Designing a minibinder against a SnoaL-like domain protein

The surface this binder covers is mostly beta sheet, with tryptophans and small side chains among charged residues, plus an adjoining acidic loop and helix. It belongs to a SnoaL-like domain-containing protein from Paracoccaceae, and the sequence here may be just one domain.

Target: MRLLNKDEIVKLANSYAKAWTAHDGAAVAGHFADHGTAEVNGAEPVKGHAAIAELTTALFEMFADLHMMCDDIRISGHNAVVTWTFYGHHADNAKFAKISGWEEWTLTDDLKIARSRRWYDPEDLIEQCGEAAAQMN

Starting binder, 68 residues in three helices: VRVRRQSPDDQLLFHLLEQARNNAQAMRHALEIARQLFPDNDEEFQEYLLEYARRIARRARRRARRRR

The two are predicted to dock like this:
């Protein structure tokens, strides 16, 4: 197992946030390993690039002006936790939302995300955008 | 519980716990992060984080009741 450089992992996090902000679901998924998994708020993980891109694109349809920032990252070996903020206007009602959360990564030797566990507070999203918005993140 | 200087890693962990205050599953995930990604933390600090998590969860429940 290769030792991972912290600077390379920081670059990965920045590239990931840029892909989200570019609304490029395929590019987001491309940061994952071929059989990588993504879990949101403890739901059943999705697996593989096609499923991850579909999940990501559904969020872009909900927030057409979505912007994602990487706020902080802590790294230990092949594991990282990234804190992030996203913001945008909900497509159905134009209400502005600004939500913070985290994403825990397990990384491969070639700097792909093997497993992602993301969390955000759905009550915060409901308070900002209404109940329909909380189910899509 | 020993008093110690807060590192940037400690500050992140407290931040995650505060974000998770209203969700037990998120709180468990944040505590897993503390144990698995920050192996230099001793067991006393891990117990402190658990007690901290319990306190902020109780505060959040009290605030939610008052806002109703």
């Amino acid at each position: 197992m290769r030792l991972l450089n912290k600077d390379e992992i920081v670059k990965l996090a920045n590239s990931y946030a840029k892909a989200w902000t570019a609304h490029d679901g395929a590019a987001v998924a491309g940061h994952f390993a071929d059989h990588g998994t993504a879990e949101v708020n403890g739901a059943e993980p999705v697996k593989g690039h096609a499923a991850i891109a579909e999940l990501t694109t559904a969020l872009f349809e909900m927030f057409a002006d979505l912007h994602m920032m990487c706020d902080d990252i802590r790294i230990s070996g092949h594991n990282a936790v990234v804190t992030w903020t996203f913001y945008g206007h909900h497509a159905d009602n134009a209400k502005f939302a600004k939500i913070s959360g985290w994403e825990e990564w397990t990384l491969t030797d070639d700097l792909k995300i093997a497993r992602s566990r993301r969390w955000y507070d759905p009550e915060d999203l409901i308070e900002q955008c209404g109940e329909a918005a909380a189910q899509m993140n | 519980v020993r008093v110690r200087r807060q590192s940037p890693d400690d500050q992140l962990l407290f931040h995650l716990l505060e974000q998770a205050r209203n969700n037990a599953q998120a709180m468990r995930h944040a505590l897993e992060i503390a144990r698995q990604l920050f192996p230099d933390n001793d067991e006393e600090f891990q117990e402190y984080l658990l007690e901290y998590a319990r306190r902020i969860a109780r505060r959040a429940r009290r605030r939610a009741r008052r806002r109703r």

All structures and outcomes here are a model's predictions, and none has been verified by experiment.

At the start, the binder's first two helices lie across the sheet, covering target W102 and W119, while R67 in its third helix forms a salt bridge with target E127. Each mutant carries one substitution in the binder and is compared with the template, meaning the best design so far.

1. I33→L changes a helix 2 residue that rests against target V81, W102 and E104. The mutant ranks worse, so I33 stays. Leucine still reaches W102 and E104 but misses V81. Although helix 1 picks up contacts, binder A20 and A26 come away from W102, and H29 loses its hydrogen bond to it. Isoleucine's branching close to the backbone probably fits this spot better.

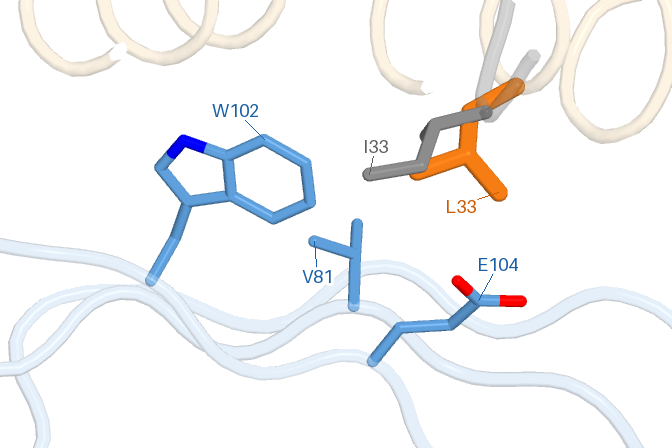
I33→L beside target V81, W102 and E104, with the old side chain gray, the new one orange and target residues blue. The close-ups each come from a single predicted structure, whose polar contacts are dashed; the discussion ignores those that don't recur across predictions.

2. A26→M lengthens a helix 2 side chain that touches target W102 and W119. This is predicted to diminish binding sharply, and the alanine is kept. No reliable binding arrangement emerges. A likely explanation is that the helix passes too close to the tryptophans to leave room for methionine.

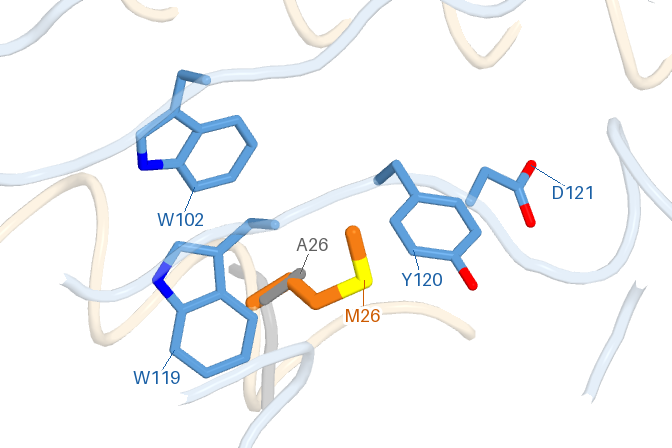
A26→M with target W102, W119, Y120 and D121.

3. D9→E adds a methylene to the helix 1 aspartate that lies against target R74 and forms a salt bridge with it. The mutant underperforms badly in silico and is dropped. Glutamate only grazes R74, the binder shifts, and helix 2 loses its links from H29 to target W102 and from E32 to target R117. Since the charge is unchanged, side-chain length seems to matter here.

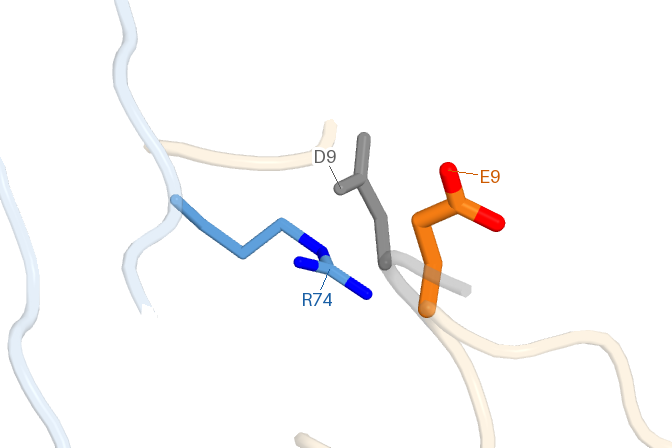
D9→E beside target R74.

4. E32→D shortens the helix 2 acid that pairs with target R117. The ranking hardly moves, and the template keeps E32. Aspartate makes no lasting contact with the target, which suggests the salt bridge contributes little, as is common for ion pairs exposed to water.

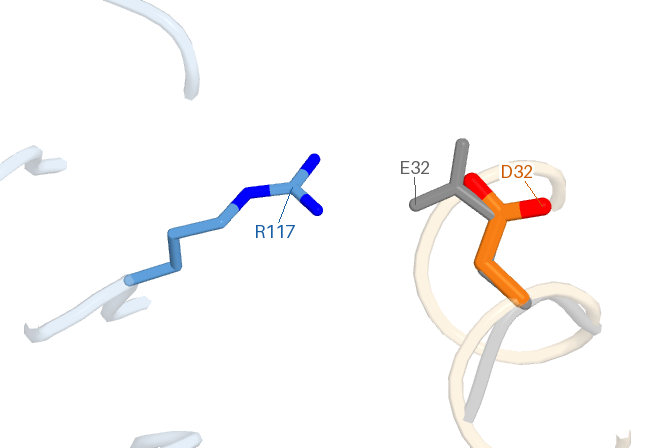
E32→D beside target R117.

5. Q19→I replaces a helix 1 glutamine that hydrogen-bonds to the backbone of target S100. The substitution is predicted to boost binding, and this mutant becomes the template. Isoleucine nestles against target S100, G101, W102 and Y120. Binder L16 also reaches target V81, and binder R21 forms salt bridges with target D121 and D124, though W102 loses its contact with A26 and its hydrogen bond to H29. Covering this partly aromatic patch with a nonpolar group is probably worth more than the glutamine's hydrogen bond.

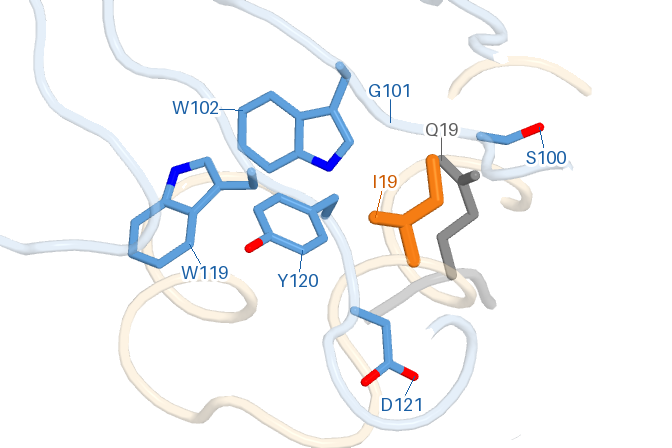
Q19→I among target S100, G101, W102 and Y120.

6. H15→R alters a helix 1 residue that only brushes target T83 and S100. Predicted binding is essentially unchanged, so H15 remains. Arginine gains a hydrogen bond to S100, but binder L12 trades target T83 for I73, binder R21 loses its salt bridge to D121, and binder Q25 leaves W119. The gains and losses may simply cancel.

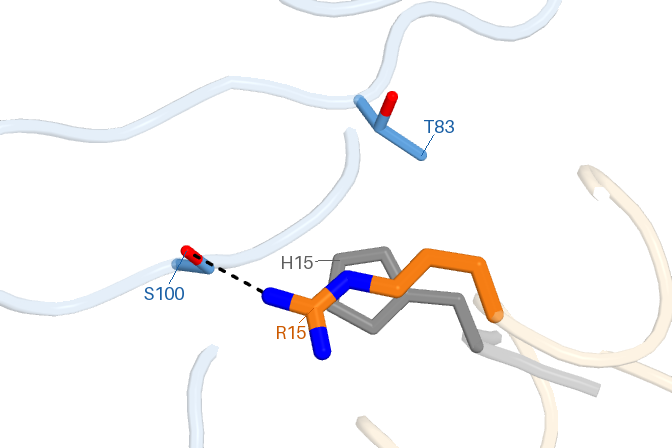
H15→R with target T83 and S100.

7. Q11→R puts a positive charge at a helix 1 position with no persistent target contact. It ranks about level with the template and is not carried forward. Arginine finds no steady partner either, presumably because the position faces solvent.

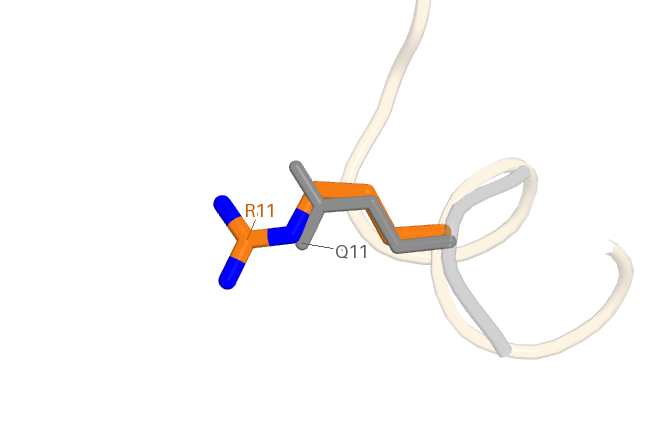
Q11→R, with no target residue near enough to draw.

8. L12→K swaps out the helix 1 leucine lying against target D72, R74 and T83. The mutant ranks far worse, leaving the template as it is. The model cannot place this binder with confidence. Lysine might seem a good partner for D72, but it would also sit beside the positive R74, and partly burying its charge there is probably costly.

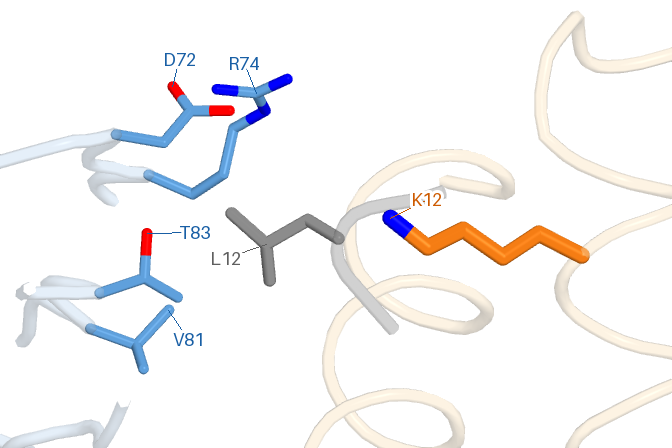
L12→K overlaid on the template's pose, with target D72, R74, V81 and T83.

9. A26→M is now made in the template carrying I19, where the alanine touches only target W119. It underperforms by a wide margin in silico and is discarded. Again there is no dependable pose, so the loss of alanine's contact with target W102 has apparently not opened usable space.

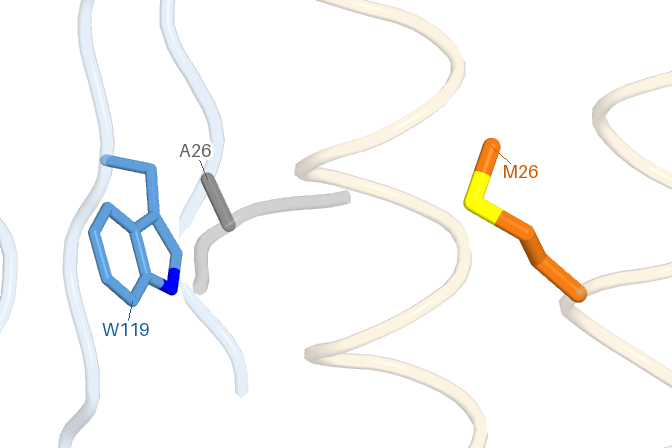
A26→M overlaid on the template's pose, beside target W119.

10. N22→R changes the loop between helices 1 and 2, where asparagine hydrogen-bonds to target D121 and touches E123. The model predicts greatly diminished binding, and N22 is retained. With no convincing complex to inspect, the cause is uncertain. Arginine complements the local charge, but it may be unable to reproduce asparagine's short hydrogen bond or support the same turn.

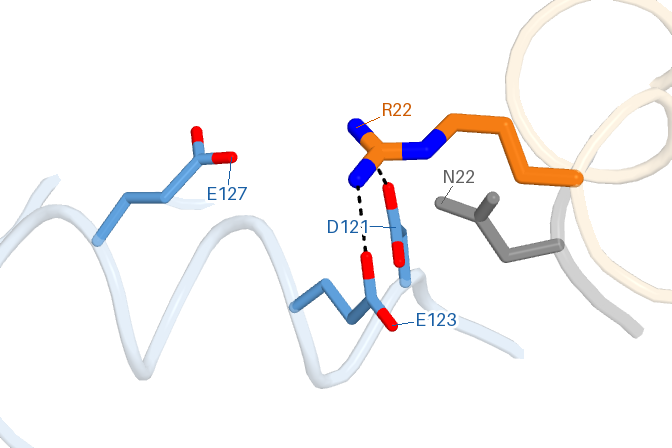
N22→R near target D121, E123 and E127.

11. D9→Y puts an aromatic ring in place of the aspartate paired with target R74. This mutant ranks much worse and is set aside. Its position on the target is unresolved. Tyrosine can stack against arginine but cannot supply the salt bridge, and together with the glutamate result this points to a need for both negative charge and short reach.

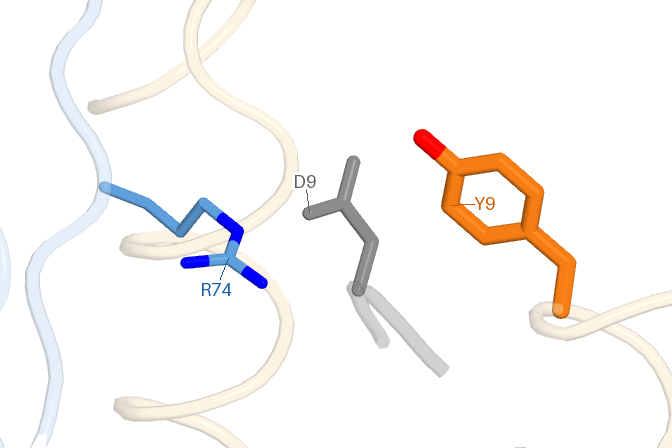
D9→Y overlaid on the template's pose, beside target R74.

12. Q25→V places a smaller, branched residue early in helix 2, where glutamine leans on target W119. The mutant outperforms the template in silico and takes its place. Valine touches the same tryptophan, and binder H15 now settles against target T83. The contacts change too little to explain the gain clearly, but a compact nonpolar group may suit the indole ring better than a flexible amide does.

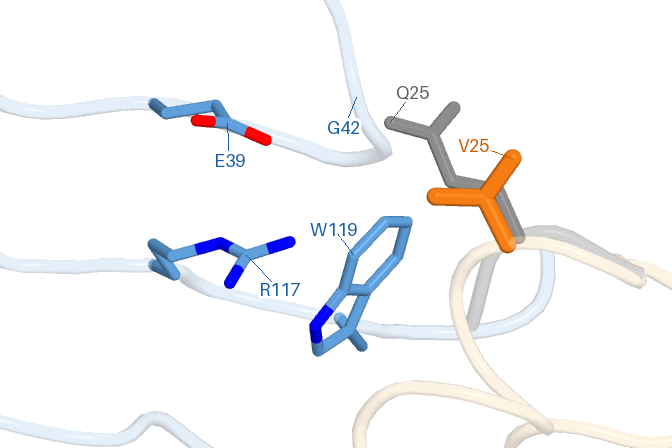
Q25→V with target E39, G42, R117 and W119.

13. L12→K is made in the template carrying both I19 and V25, with the leucine still against target D72, R74 and T83. Predicted binding falls steeply, so leucine stays. Once more the binder has no well-defined placement, suggesting that V25 cannot compensate for a charge at this distant packing site.

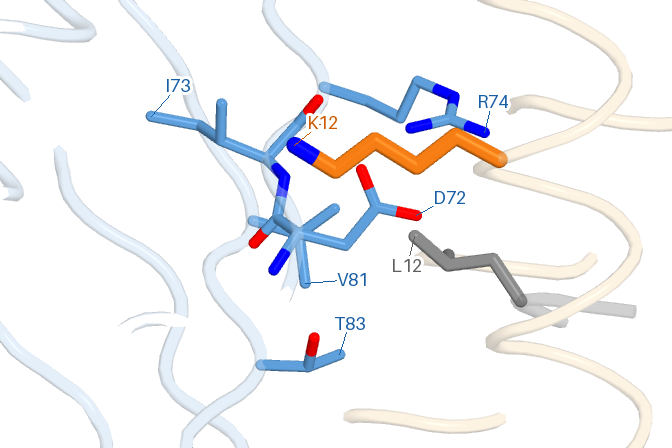
L12→K overlaid on the template's pose, among target D72, I73, R74, V81 and T83.

14. V25→R exchanges the valine on target W119 for a long, charged side chain. The result ranks far worse, and V25 is kept. Arginine still touches W119 and adds a hydrogen bond to the backbone of target G42. Binder N23 and H29 gain hydrogen bonds to the target's Y120 backbone and R117, respectively, and binder A20 meets W102. However, L16 loses its backbone hydrogen bond to W102, N23 leaves W119, and H29 no longer rests on W102. Accommodating arginine seems to disturb the fit around the tryptophans more than the new bonds repay.

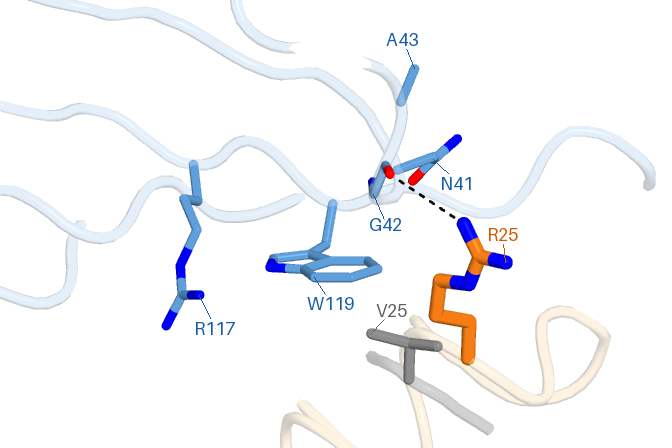
V25→R with target N41, G42, A43, R117 and W119.

15. A30→E introduces an acid where a helix 2 alanine sits against target W102. In silico it underperforms severely and is not adopted. No trustworthy bound structure results. Glutamate is probably too large for the space and would press a charge against the ring.

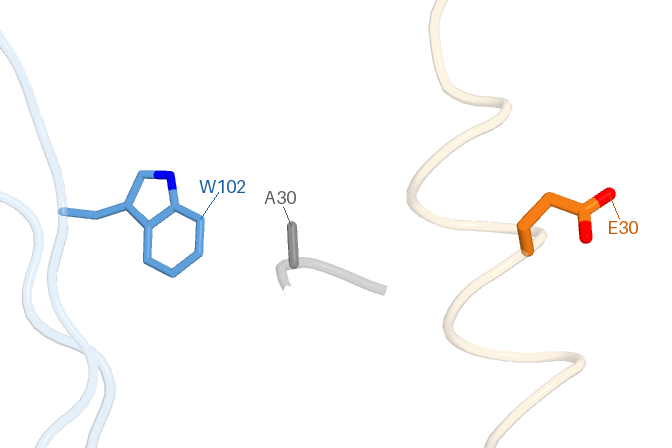
A30→E overlaid on the template's pose, beside target W102.

16. L37→Q puts an amide at the end of helix 2, where leucine covers target S76, N79, A80 and V81. This is predicted to diminish binding greatly, and the template stands. The model finds no secure docking position. Because glutamine is similar in size, the loss of nonpolar packing is the likelier cause.

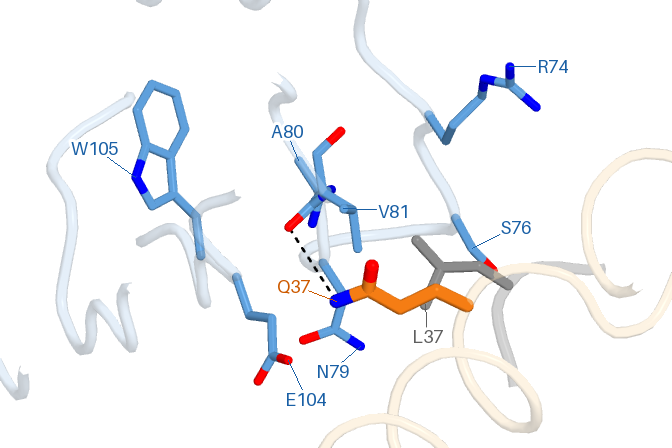
L37→Q near target S76, N79, A80 and V81.

The best design overall is mutant 12, which carries Q19→I + Q25→V and ranks far better than the starting binder, with a confidently predicted interface.

Final binder: VRVRRQSPDDQLLFHLLEIARNNAVAMRHALEIARQLFPDNDEEFQEYLLEYARRIARRARRRARRRR

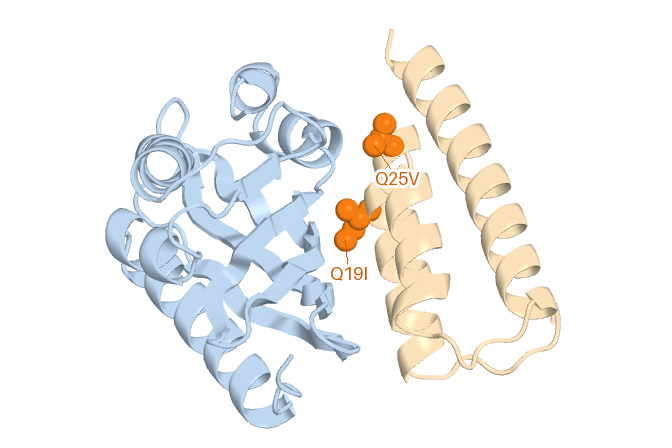
The whole final complex, with the target pale blue, the binder pale orange and side chains that differ from the start as orange spheres.

For this target, the predictions favor close nonpolar packing on and around W102 and W119. On the binder, that means beta-branched side chains at I19, V25 and I33 and small ones at A26 and A30, with leucine at L12 and L37 to cover the neighboring strands. Binder L16 and H29 also sit in this core, though neither is varied. The favored polar contacts use short side chains: binder D9 with target R74, and binder N22 with target D121.

Binder positions 11, 15 and 32 tolerate the substitutions tried, without predicted benefit. The changes to avoid are extra bulk at the two alanines, charged or polar groups at the nonpolar packing sites, and longer replacements for D9 or N22, even when their charge appears to match the target.